The target is very-short-patch-repair endonuclease.

Target sequence: MSGFNANRVEVVRPGVSRTYAHLRVRRRVVPKDQLVRIGIYPVTSLERTLVDVARDCPLELAVPMLDHALRGQSTTLPALGSAVERCAEVVGTRMVETALELADERRESVAESICAVRFFEHGVVGFVPQVNIFDAEHWLGRVDFCCEEAKVVVEVDGMGKYSLGSGDPGRELEKEKLRESAITAAGYRVVRLTWRQLFRSEPFARIRSVTAERLASI

Starting minibinder sequence: MAFYLIGPEGIFGPDDSDDEIYERLVEVYGSVDAVIKESRDIIEETDSEYTKRNHEYLLELFLERR

A model of the two together, with the target as the first chain:
């Protein structure tokens, strides 16, 4: 049975060349306020949407959506698991399982979620999100990702620095340089990624290499 | 098909209008020209077909309104 392509329906909006969603994803969504107004928590259109996205869309869309929903407490992994069990759909179940395994509510931005997907896609292992870094008992900061064994830190620059954020940008930049210097002095290699770099292969190949070299030197 | 766009400040879904997307991304990037430049750079550099299509949509949206 080769129904994989038969489960896709492409609907192209004007000016959009997106790939198509699964037929189930494109069905009319039950109005969200109708589900919530009863105060009962059935499997909602949110869980159905998230499972369908995880089944039919790339991880770089699915994982950020899952992380966001989990972090915002709009759903839970058990509720998502129940939604998967209720789906008769067999095609794409491994993609759903992979997306749910990658999902992590600790990530604080879409950029971090995409970074984690890119780690997975490039075989970069050992990085844990939102790690507190210490020098002895002195707290130095919380970093986006850390491979403690290799003492490698990966920070994803927030896009907020393109907008005029709150506070004094010059002082915030200086504080960040001092924090990074302290983390580096504690023996960590800090790699910073921009939004654009998340979508290139080379930065992740380099992170994998740096991490492997440091593990071999220990 | 459900229509989703990934941006640095979040995800836009099928209920977000092109005007809302435009206004949010100008706010995030600081200018229309900044969005256009970043989108072009990503389209050229990415190894992801989805990411390429995502930013081609954004580029077209912004060029039409420039």
């Amino acid at each position: 049975m080769s129904g994989f392509n038969a489960n896709r329906v492409e609907v192209v909006r004007p000016g959009v060349s997106r790939t198509y969603a699964h037929l189930r994803v494109r069905r009319r969504v039950v109005p969200k306020d109708q589900l919530v107004r009863i105060g009962i928590y059935p499997v909602t259109s949110l869980e159905r949407t998230l499972v369908d996205v995880a089944r039919d869309c790339p991880l770089e869309l699915a994982v950020p959506m899952l992380d966001h929903a989990l972090r915002g407490q709009s759903t839970t992994l058990p509720a998502l698991g129940s939604a998967v069990e209720r789906c008769a759909e067999v095609v794409g179940t491994r993609m759903v399982e992979t997306a749910l395994e990658l999902a992590d509510e600790r990530r604080e931005s879409v950029a971090e979620s995409i970074c984690a997907v890119r780690f997975f896609e490039h075989g970069v292992v050992g990085f844990v999100p939102q790690v507190n870094i210490f020098d002895a008992e002195h707290w130095l900061g919380r970093v986006d990702f850390c491979c403690e064994e290799a003492k490698v830190v990966v920070e994803v620059d927030g896009m907020g620095k393109y907008s005029l954020g709150s506070g004094d940008p010059g002082r915030e930049l200086e504080k960040e340089k001092l924090r990074e210097s302290a983390i580096t002095a504690a023996g960590y290699r800090v790699v910073r990624l921009t939004w654009r770099q998340l979508f290139r292969s080379e930065p992740f190949a380099r992170i994998r290499s740096v991490t492997a070299e440091r593990l071999a030197s220990i | 098909m459900a229509f989703y766009l990934i941006g640095p400040e979040g995800i836009f879904g099928p209920d977000d209008s092109d005007d809302e997307i435009y206004e949010r991304l100008v706010e995030v990037y600081g200018s229309v020209d900044a969005v256009i430049k970043e989108s072009r750079d990503i389209i050229e550099e990415t190894d992801s077909e989805y990411t390429k299509r995502n930013h081609e949509y954004l580029l077209e949206l912004f060029l039409e309104r420039r």

Every structure and every effect described here was computed by a predictive model rather than measured.

The first mutant combined Glu27→Leu in the binder's first helix with Glu38→His in its second. Glu27 had no steady target contact, while Glu38 grazed the target's Trp195 and Arg196. The pair was predicted to leave the binder far less able to bind than the starting design, which remained the incumbent, or best design so far. No reliable binding arrangement emerged. Removing negative charge near Arg196 may have hurt, but the two substitutions could not be judged separately.

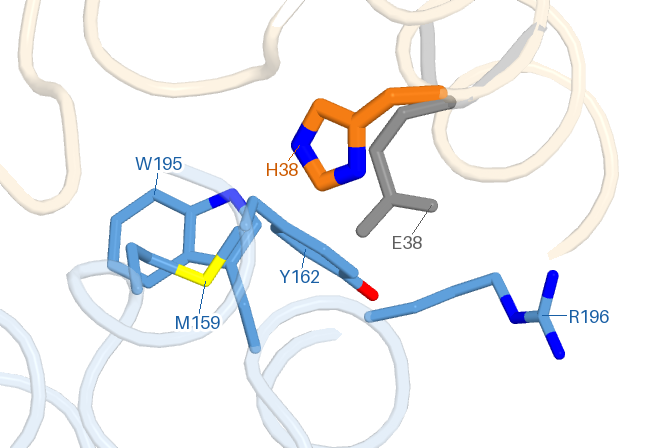
Glu38→His laid onto the earlier pose, with the old side chain gray, the new one orange, and target Met159, Tyr162, Trp195 and Arg196 blue. Each close-up shows one of several predicted models, with close polar atoms joined by dashes; the text follows the consensus of the predictions, so the two can differ.

Met1→Leu and Pro8→Leu changed two binder loop residues. Met1 had brushed target Tyr20, and Pro8 had rested against target Met159 and Trp195. When binding was modelled, the result was a large loss relative to the incumbent. The mutant could not be placed with confidence. Proline restricts the backbone, so losing it may have loosened the turn between the binder's two strands.

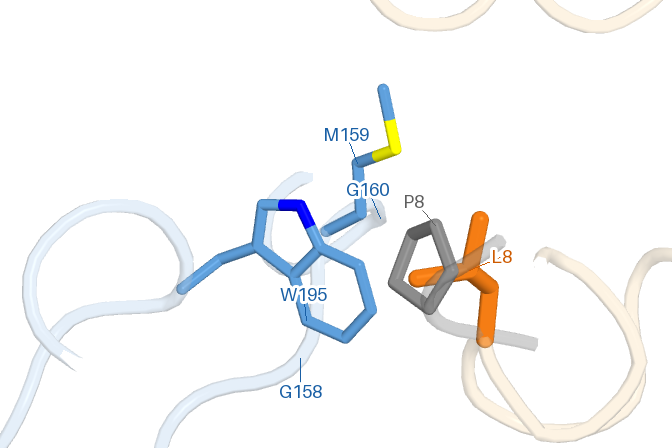
Pro8→Leu beside target Gly158, Met159, Gly160 and Trp195.

Leu5→Trp, in the binder's first strand, came with Ile42→Val in the second helix. Leu5 had no consistent partner, whereas Ile42 lay against target Arg196 and Phe199. With these substitutions, the prediction suggested, the binder might well bind less avidly than the incumbent. Its position became uncertain. Valine, one carbon smaller, may have underfilled the space beside Phe199, or the bulky tryptophan may have disturbed the strand.

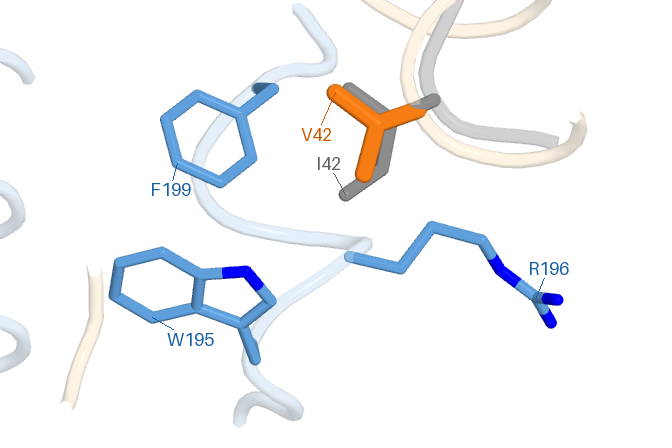
Ile42→Val laid onto the earlier pose, near target Trp195, Arg196 and Phe199.

Met1→Pro at the binder's amino terminus was paired with Arg53→Ala in its third helix. Met1 had only its light touch on target Tyr20, and Arg53 had no steady contact. Per the model, the pair probably boosted affinity, and this mutant became the incumbent. Neither new residue engaged the target consistently, but the binder shifted and its Ile6 gained packing against target Ile114. Any benefit therefore seemed indirect, and could not be assigned to either substitution.

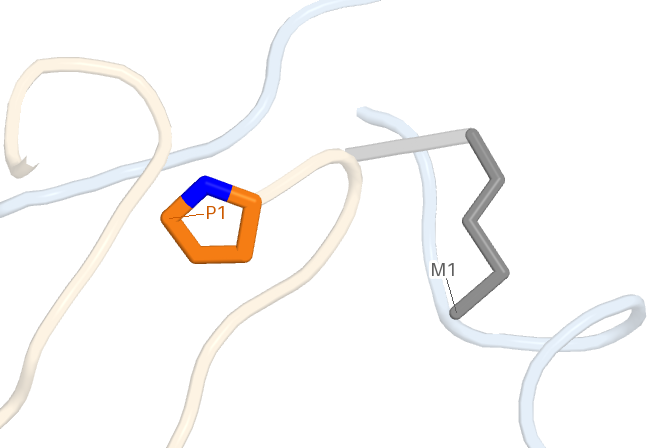
Met1→Pro, with the old binder laid onto the new pose and no target residue close enough to draw.

Phe12→Val altered a residue in the binder's second strand that had just reached target His22. It was expected to leave the binder much less able to bind than the incumbent. No dependable pose was found. So faint a contact hardly explained the loss; the aromatic ring may instead have supported the binder's own fold.

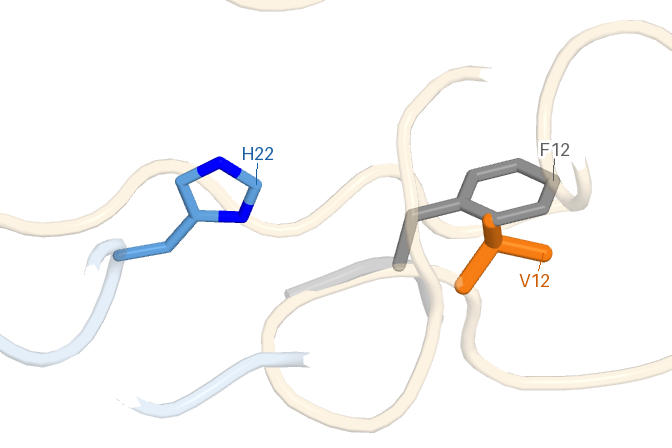
Phe12→Val beside target His22.

The next mutant carried Tyr4→Arg and Phe12→Tyr. In the incumbent, the binder's loop residue Tyr4 packed against target Leu23, Arg24 and Leu61 and hydrogen-bonded to the backbone of that arginine, while Phe12 skimmed target His22. The computed comparison of binding showed a loss. Arg4 held no steady contact, and Tyr12 only grazed target Phe4. In a shifted pose, binder Phe3 and Leu5 met target Val53 and Ile114 respectively, but binder Ile6 left target Glu60, Leu61 and Ile114. A charged arginine was probably a poor replacement for a ring lying among leucines.

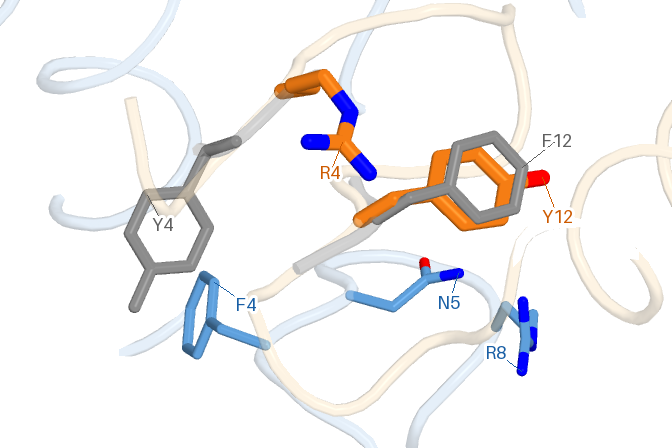
Tyr4→Arg and Phe12→Tyr near target Phe4, Asn5 and Arg8, with the old binder laid onto the new pose.

Pro8→Glu was tried with Val28→Ala, in the binder's first helix. Both original residues leaned on target Met159, and Pro8 also on target Trp195. So altered, the binder was predicted to bind far less avidly than the incumbent. It had no convincing placement. As with leucine at position 8, the turn may have missed proline's rigidity, although neither replacement was tested alone.

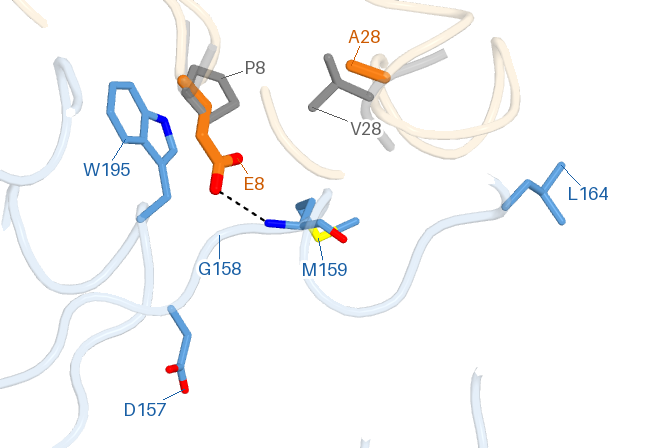
Pro8→Glu and Val28→Ala near target residues including Met159, Leu164 and Trp195.

Tyr50→Trp changed a residue in the binder's third helix that sat against target Pro58, Glu60 and Leu61. According to the model, it probably raised affinity greatly, and the mutant became the incumbent. Trp50 kept the same three partners, while the pose shifted and binder Ile6 traded target Glu60, Leu61 and Ile114 for Phe199. The broader indole ring plausibly covered this largely nonpolar patch more fully: a side chain can fit better without acquiring new neighbors.

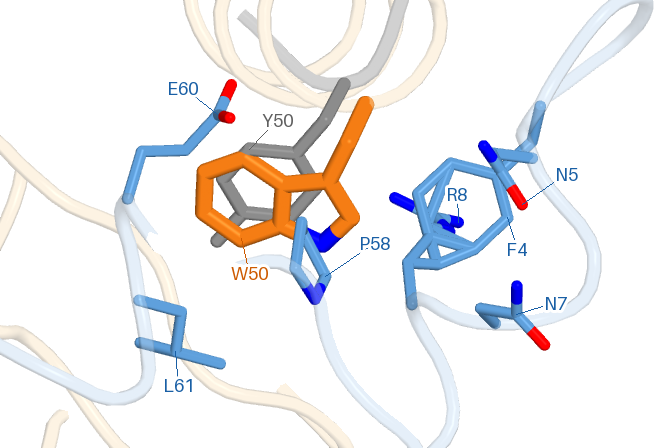
Tyr50→Trp among target residues including Phe4, Pro58, Glu60 and Leu61.

Gly7→Glu, in the binder's first strand, accompanied Pro14→Glu in a loop. Gly7 had lightly touched target Val110 and Trp195, and Pro14 target Arg13. The prediction left this mutant far less able to bind than the incumbent. Its binding arrangement was unresolved. Glutamate might have seemed a natural partner for Arg13, but both substitutions removed residues with unusual backbone preferences, possibly distorting the strand region.

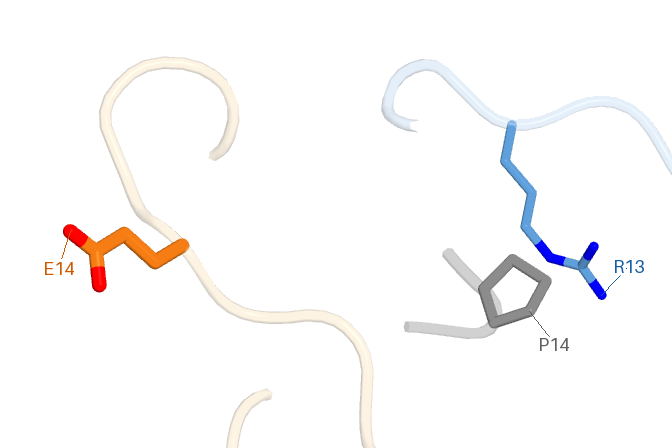
Pro14→Glu laid onto the earlier pose, beside target Arg13.

Pro14→Trp and Val28→Leu enlarged two binder side chains. Pro14 had brushed target Arg13, and Val28 had packed against target Met159. Modelled binding fell far below that of the incumbent. With no trustworthy pose to inspect, crowding and a changed loop shape were both possible explanations.

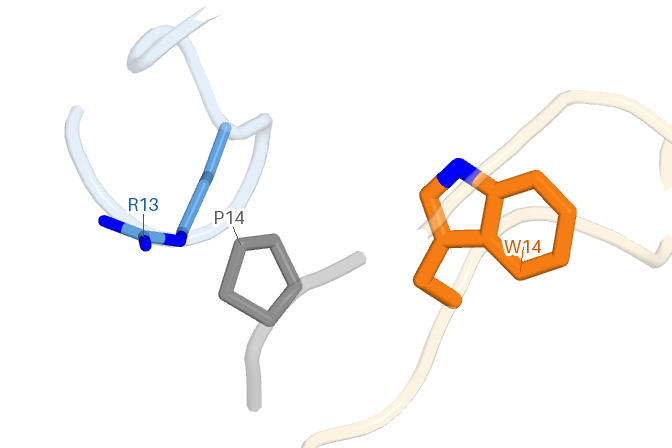
Pro14→Trp laid onto the earlier pose, next to target Arg13.

Gly7→Lys was tested alone, replacing the binder glycine that skirted target Val110 and Trp195. With it, the computation indicated, the binder might well bind much less avidly than the incumbent. The model could not settle on a placement. Since the mutant carrying glutamate here had also fared badly, the likelier problem was lack of room or lost backbone freedom, whatever the sign of the charge.

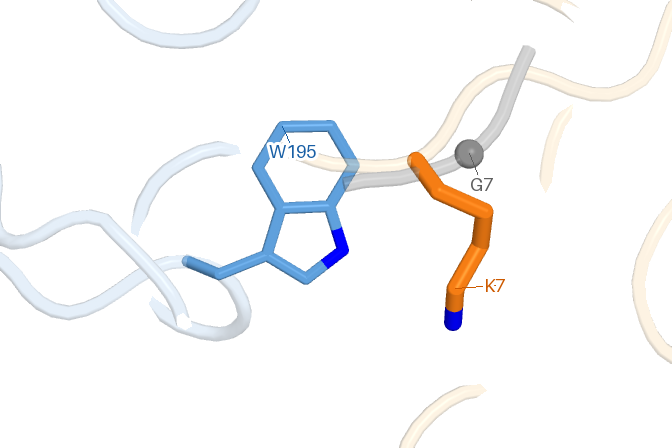
Gly7→Lys beside target Trp195.

Pro14→Glu was then combined with Asp41→Pro in the binder's second helix. Pro14 had its glancing contact with target Arg13, while Asp41 packed against target Arg196 and formed a salt bridge with it. Per the model, the pair probably lowered affinity sharply from the incumbent's level. Glu14 found no steady partner, and Pro41 still touched Arg196 but without the salt bridge. As the binder moved, its Glu38 gained a hydrogen bond to the Arg196 backbone and its Ile6 left target Phe199. Proline may have cost twice here, removing a charge pair and straining a helix.

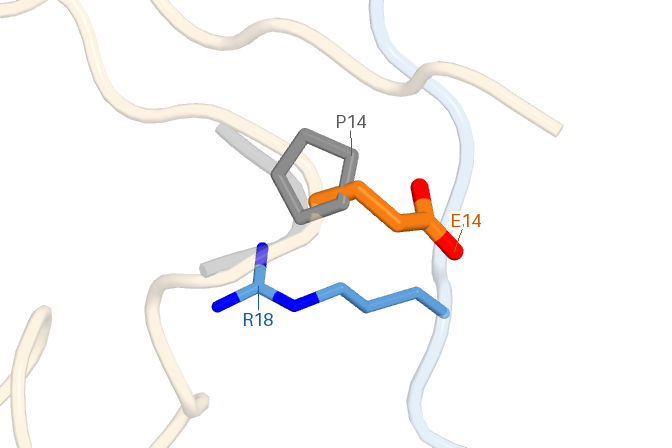
Pro14→Glu near target Arg18, with the old binder laid onto the new pose.

Tyr4→Asp and Pro14→Phe came next. In this incumbent, binder Tyr4 lay against target Val12, Arg13, Leu61 and Met65 and hydrogen-bonded to the Val12 backbone; Pro14 just reached Arg13. The mutant was expected to be far less able to bind. No credible pose resulted. Like arginine before it, aspartate put a charge where an aromatic ring had covered nonpolar surface, a likely penalty, though the loss of Pro14 may have contributed.

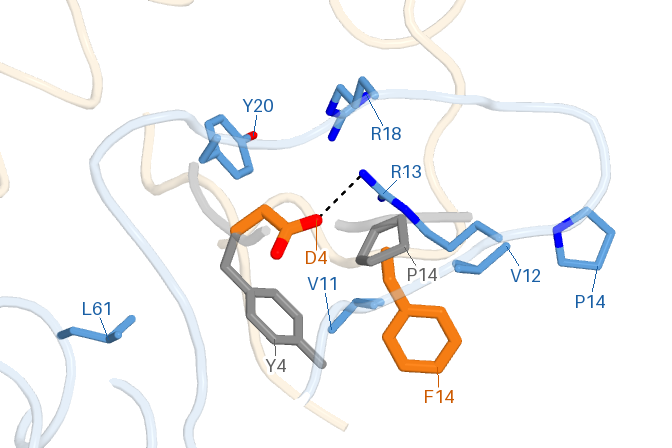
Tyr4→Asp and Pro14→Phe among target residues including Val12, Arg13, Tyr20 and Leu61.

Glu9→Ala, in the binder's turn, was paired with Glu45→Arg in its second helix. Glu9 had grazed target Met159, whereas Glu45 formed salt bridges with target Arg196 and Arg200 and packed against the latter. The binding prediction came out as a large loss against the incumbent. The mutant's position was uncertain. Putting arginine beside those target arginines probably turned attraction into repulsion, although that substitution was not isolated.

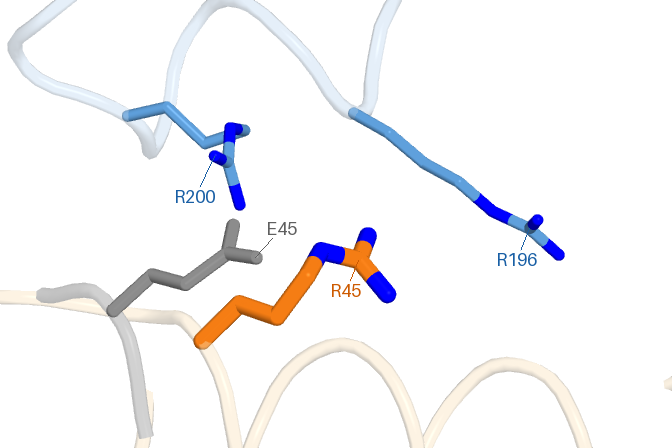
Glu45→Arg beside target Arg196 and Arg200.

Thr46→Ala, in the loop after the binder's second helix, came with Glu56→Gln in the third. Thr46 had lightly touched target Phe199, and Glu56 the target's Met1, Ser2 and Gly3. With both, the binder was predicted to bind more avidly, and this mutant became the incumbent. Ala46 still grazed Phe199, and Gln56 now brushed target Tyr20. In the shifted pose, binder Asp47 gained a backbone-to-backbone hydrogen bond with Phe199, while binder Glu45 lost its salt bridge to target Arg200. Better seating of the loop may have outweighed that loss, but neither substitution could be credited alone.

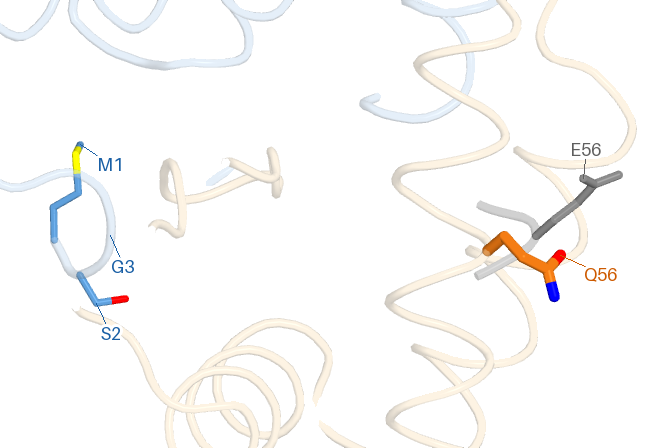
Glu56→Gln near target Met1, Ser2 and Gly3.

Asn54→Ile and Glu60→Lys both lay in the binder's third helix. Asn54 had skimmed target Leu23, and binder Glu60 had hydrogen-bonded to target Tyr20. By the model's account, affinity probably dropped far below the incumbent's. Ile54 packed against Leu23, but Lys60 scarcely reached Tyr20, and binder Ser48 and Thr51 lost their hydrogen bonds to the target's own Glu60. Binder Tyr4 gained packing and a hydrogen bond with target Glu10, while binder Ile6 exchanged target Val110 for Leu61. The added contacts apparently did not repay the broken hydrogen bonds.

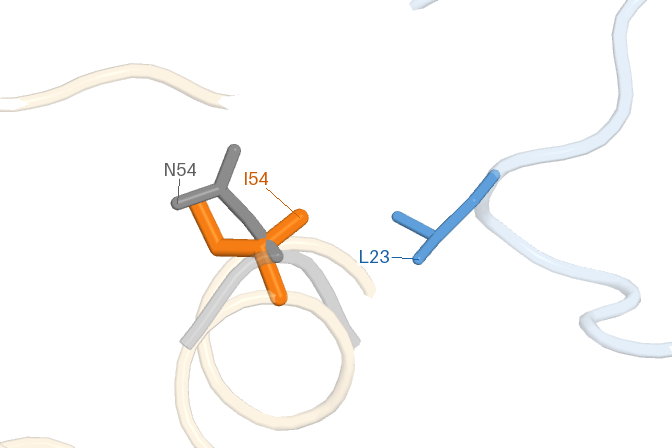
Asn54→Ile beside target Leu23.

Glu9→Asp was combined with Ala34→Glu in the binder's second helix. Glu9 now brushed target Met1 and Ser2, and Ala34 had no lasting contact. The pair was predicted to leave the binder about as able to bind as before, and the incumbent stayed. Asp9 kept the same light contacts, Glu34 found no steady partner, and binder Ile6 gained packing against target Leu61. A conservative change at the rim and another outside the interface presumably disturbed little.

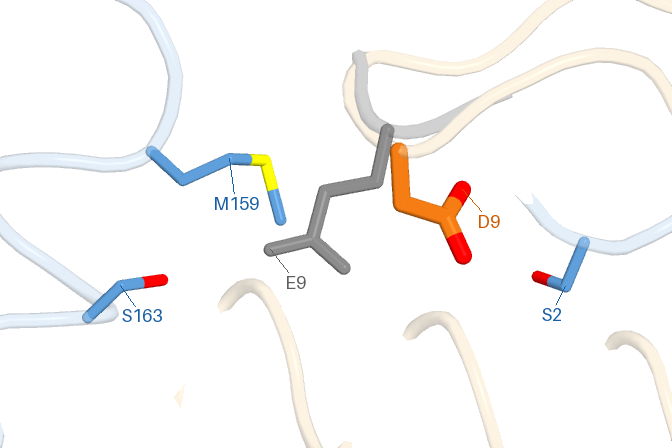
Glu9→Asp near target Ser2, Met159 and Ser163.

Val28→Ala was tried alone, at a binder position that had no steady target contact in this incumbent. Computed binding was roughly at parity, and the substitution was not kept. Ala28 grazed target Met159 and Gly160, and binder Ala53 gained packing against target Thr19. This tolerance hinted that Pro8→Glu had driven the earlier loss when the two were paired, although Val28 had then been packed against the target.

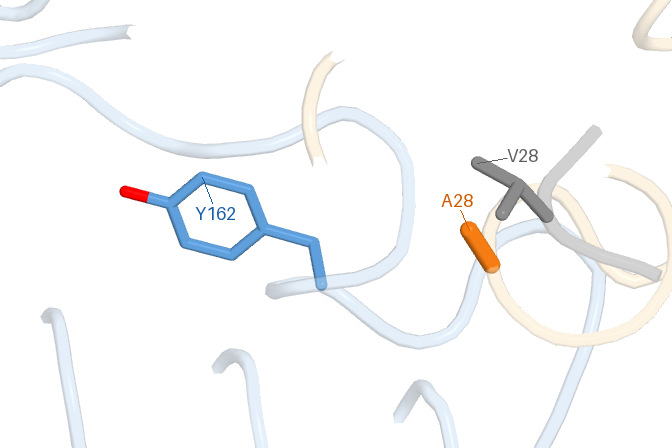
Val28→Ala beside target Tyr162.

The best design overall carried Met1→Pro, Thr46→Ala, Tyr50→Trp, Arg53→Ala and Glu56→Gln. It was predicted to bind far better than the starting design, with a confidently modelled interface.

Final sequence: PAFYLIGPEGIFGPDDSDDEIYERLVEVYGSVDAVIKESRDIIEEADSEWTKANHQYLLELFLERR

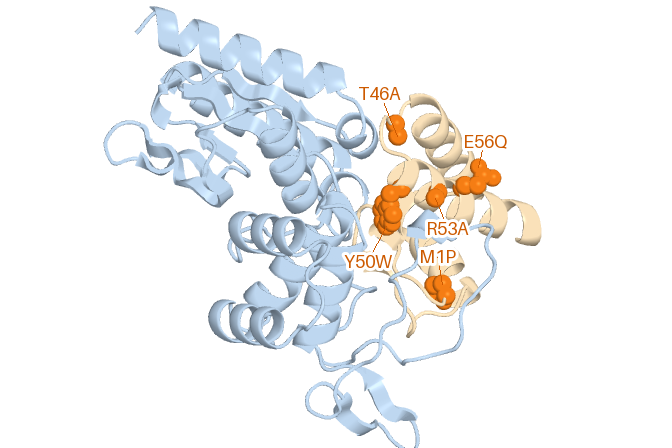
The whole final complex, with the target pale blue, the binder pale orange and the side chains that differ from the start as orange spheres.

The predictions favored aromatic and aliphatic side chains over the target's nonpolar surface. The clearest case was tryptophan at binder position 50, which finally lay against target Leu23, Pro58, Glu60 and Leu61. Binder Tyr4 covered target Phe4, Val53, Leu61 and Met65, and binder Ile11 met target Pro64, Met65 and Val110. The binder's Ile6, Pro8 and Ile42 together covered the patch around target Trp195 and Phe199.

They also favored matched polar groups: acids at binder positions 41 and 45 facing target Arg196, and at 47 facing target Arg118; small hydroxyl-bearing residues at 48 and 51 hydrogen-bonding to target Glu60; and glutamate at 60 reaching target Tyr20. Alanine suited binder positions 46 and 53, though each arrived with another substitution.

The changes to avoid, judged mostly from paired substitutions, were charge at binder position 4, positive residues at 45 or 60, proline within the second helix, and replacement of Pro8 or Pro14. Single substitutions also argued for keeping glycine at 7 and an aromatic ring at 12, which mattered greatly to predicted binding although both made only slight contact with the target.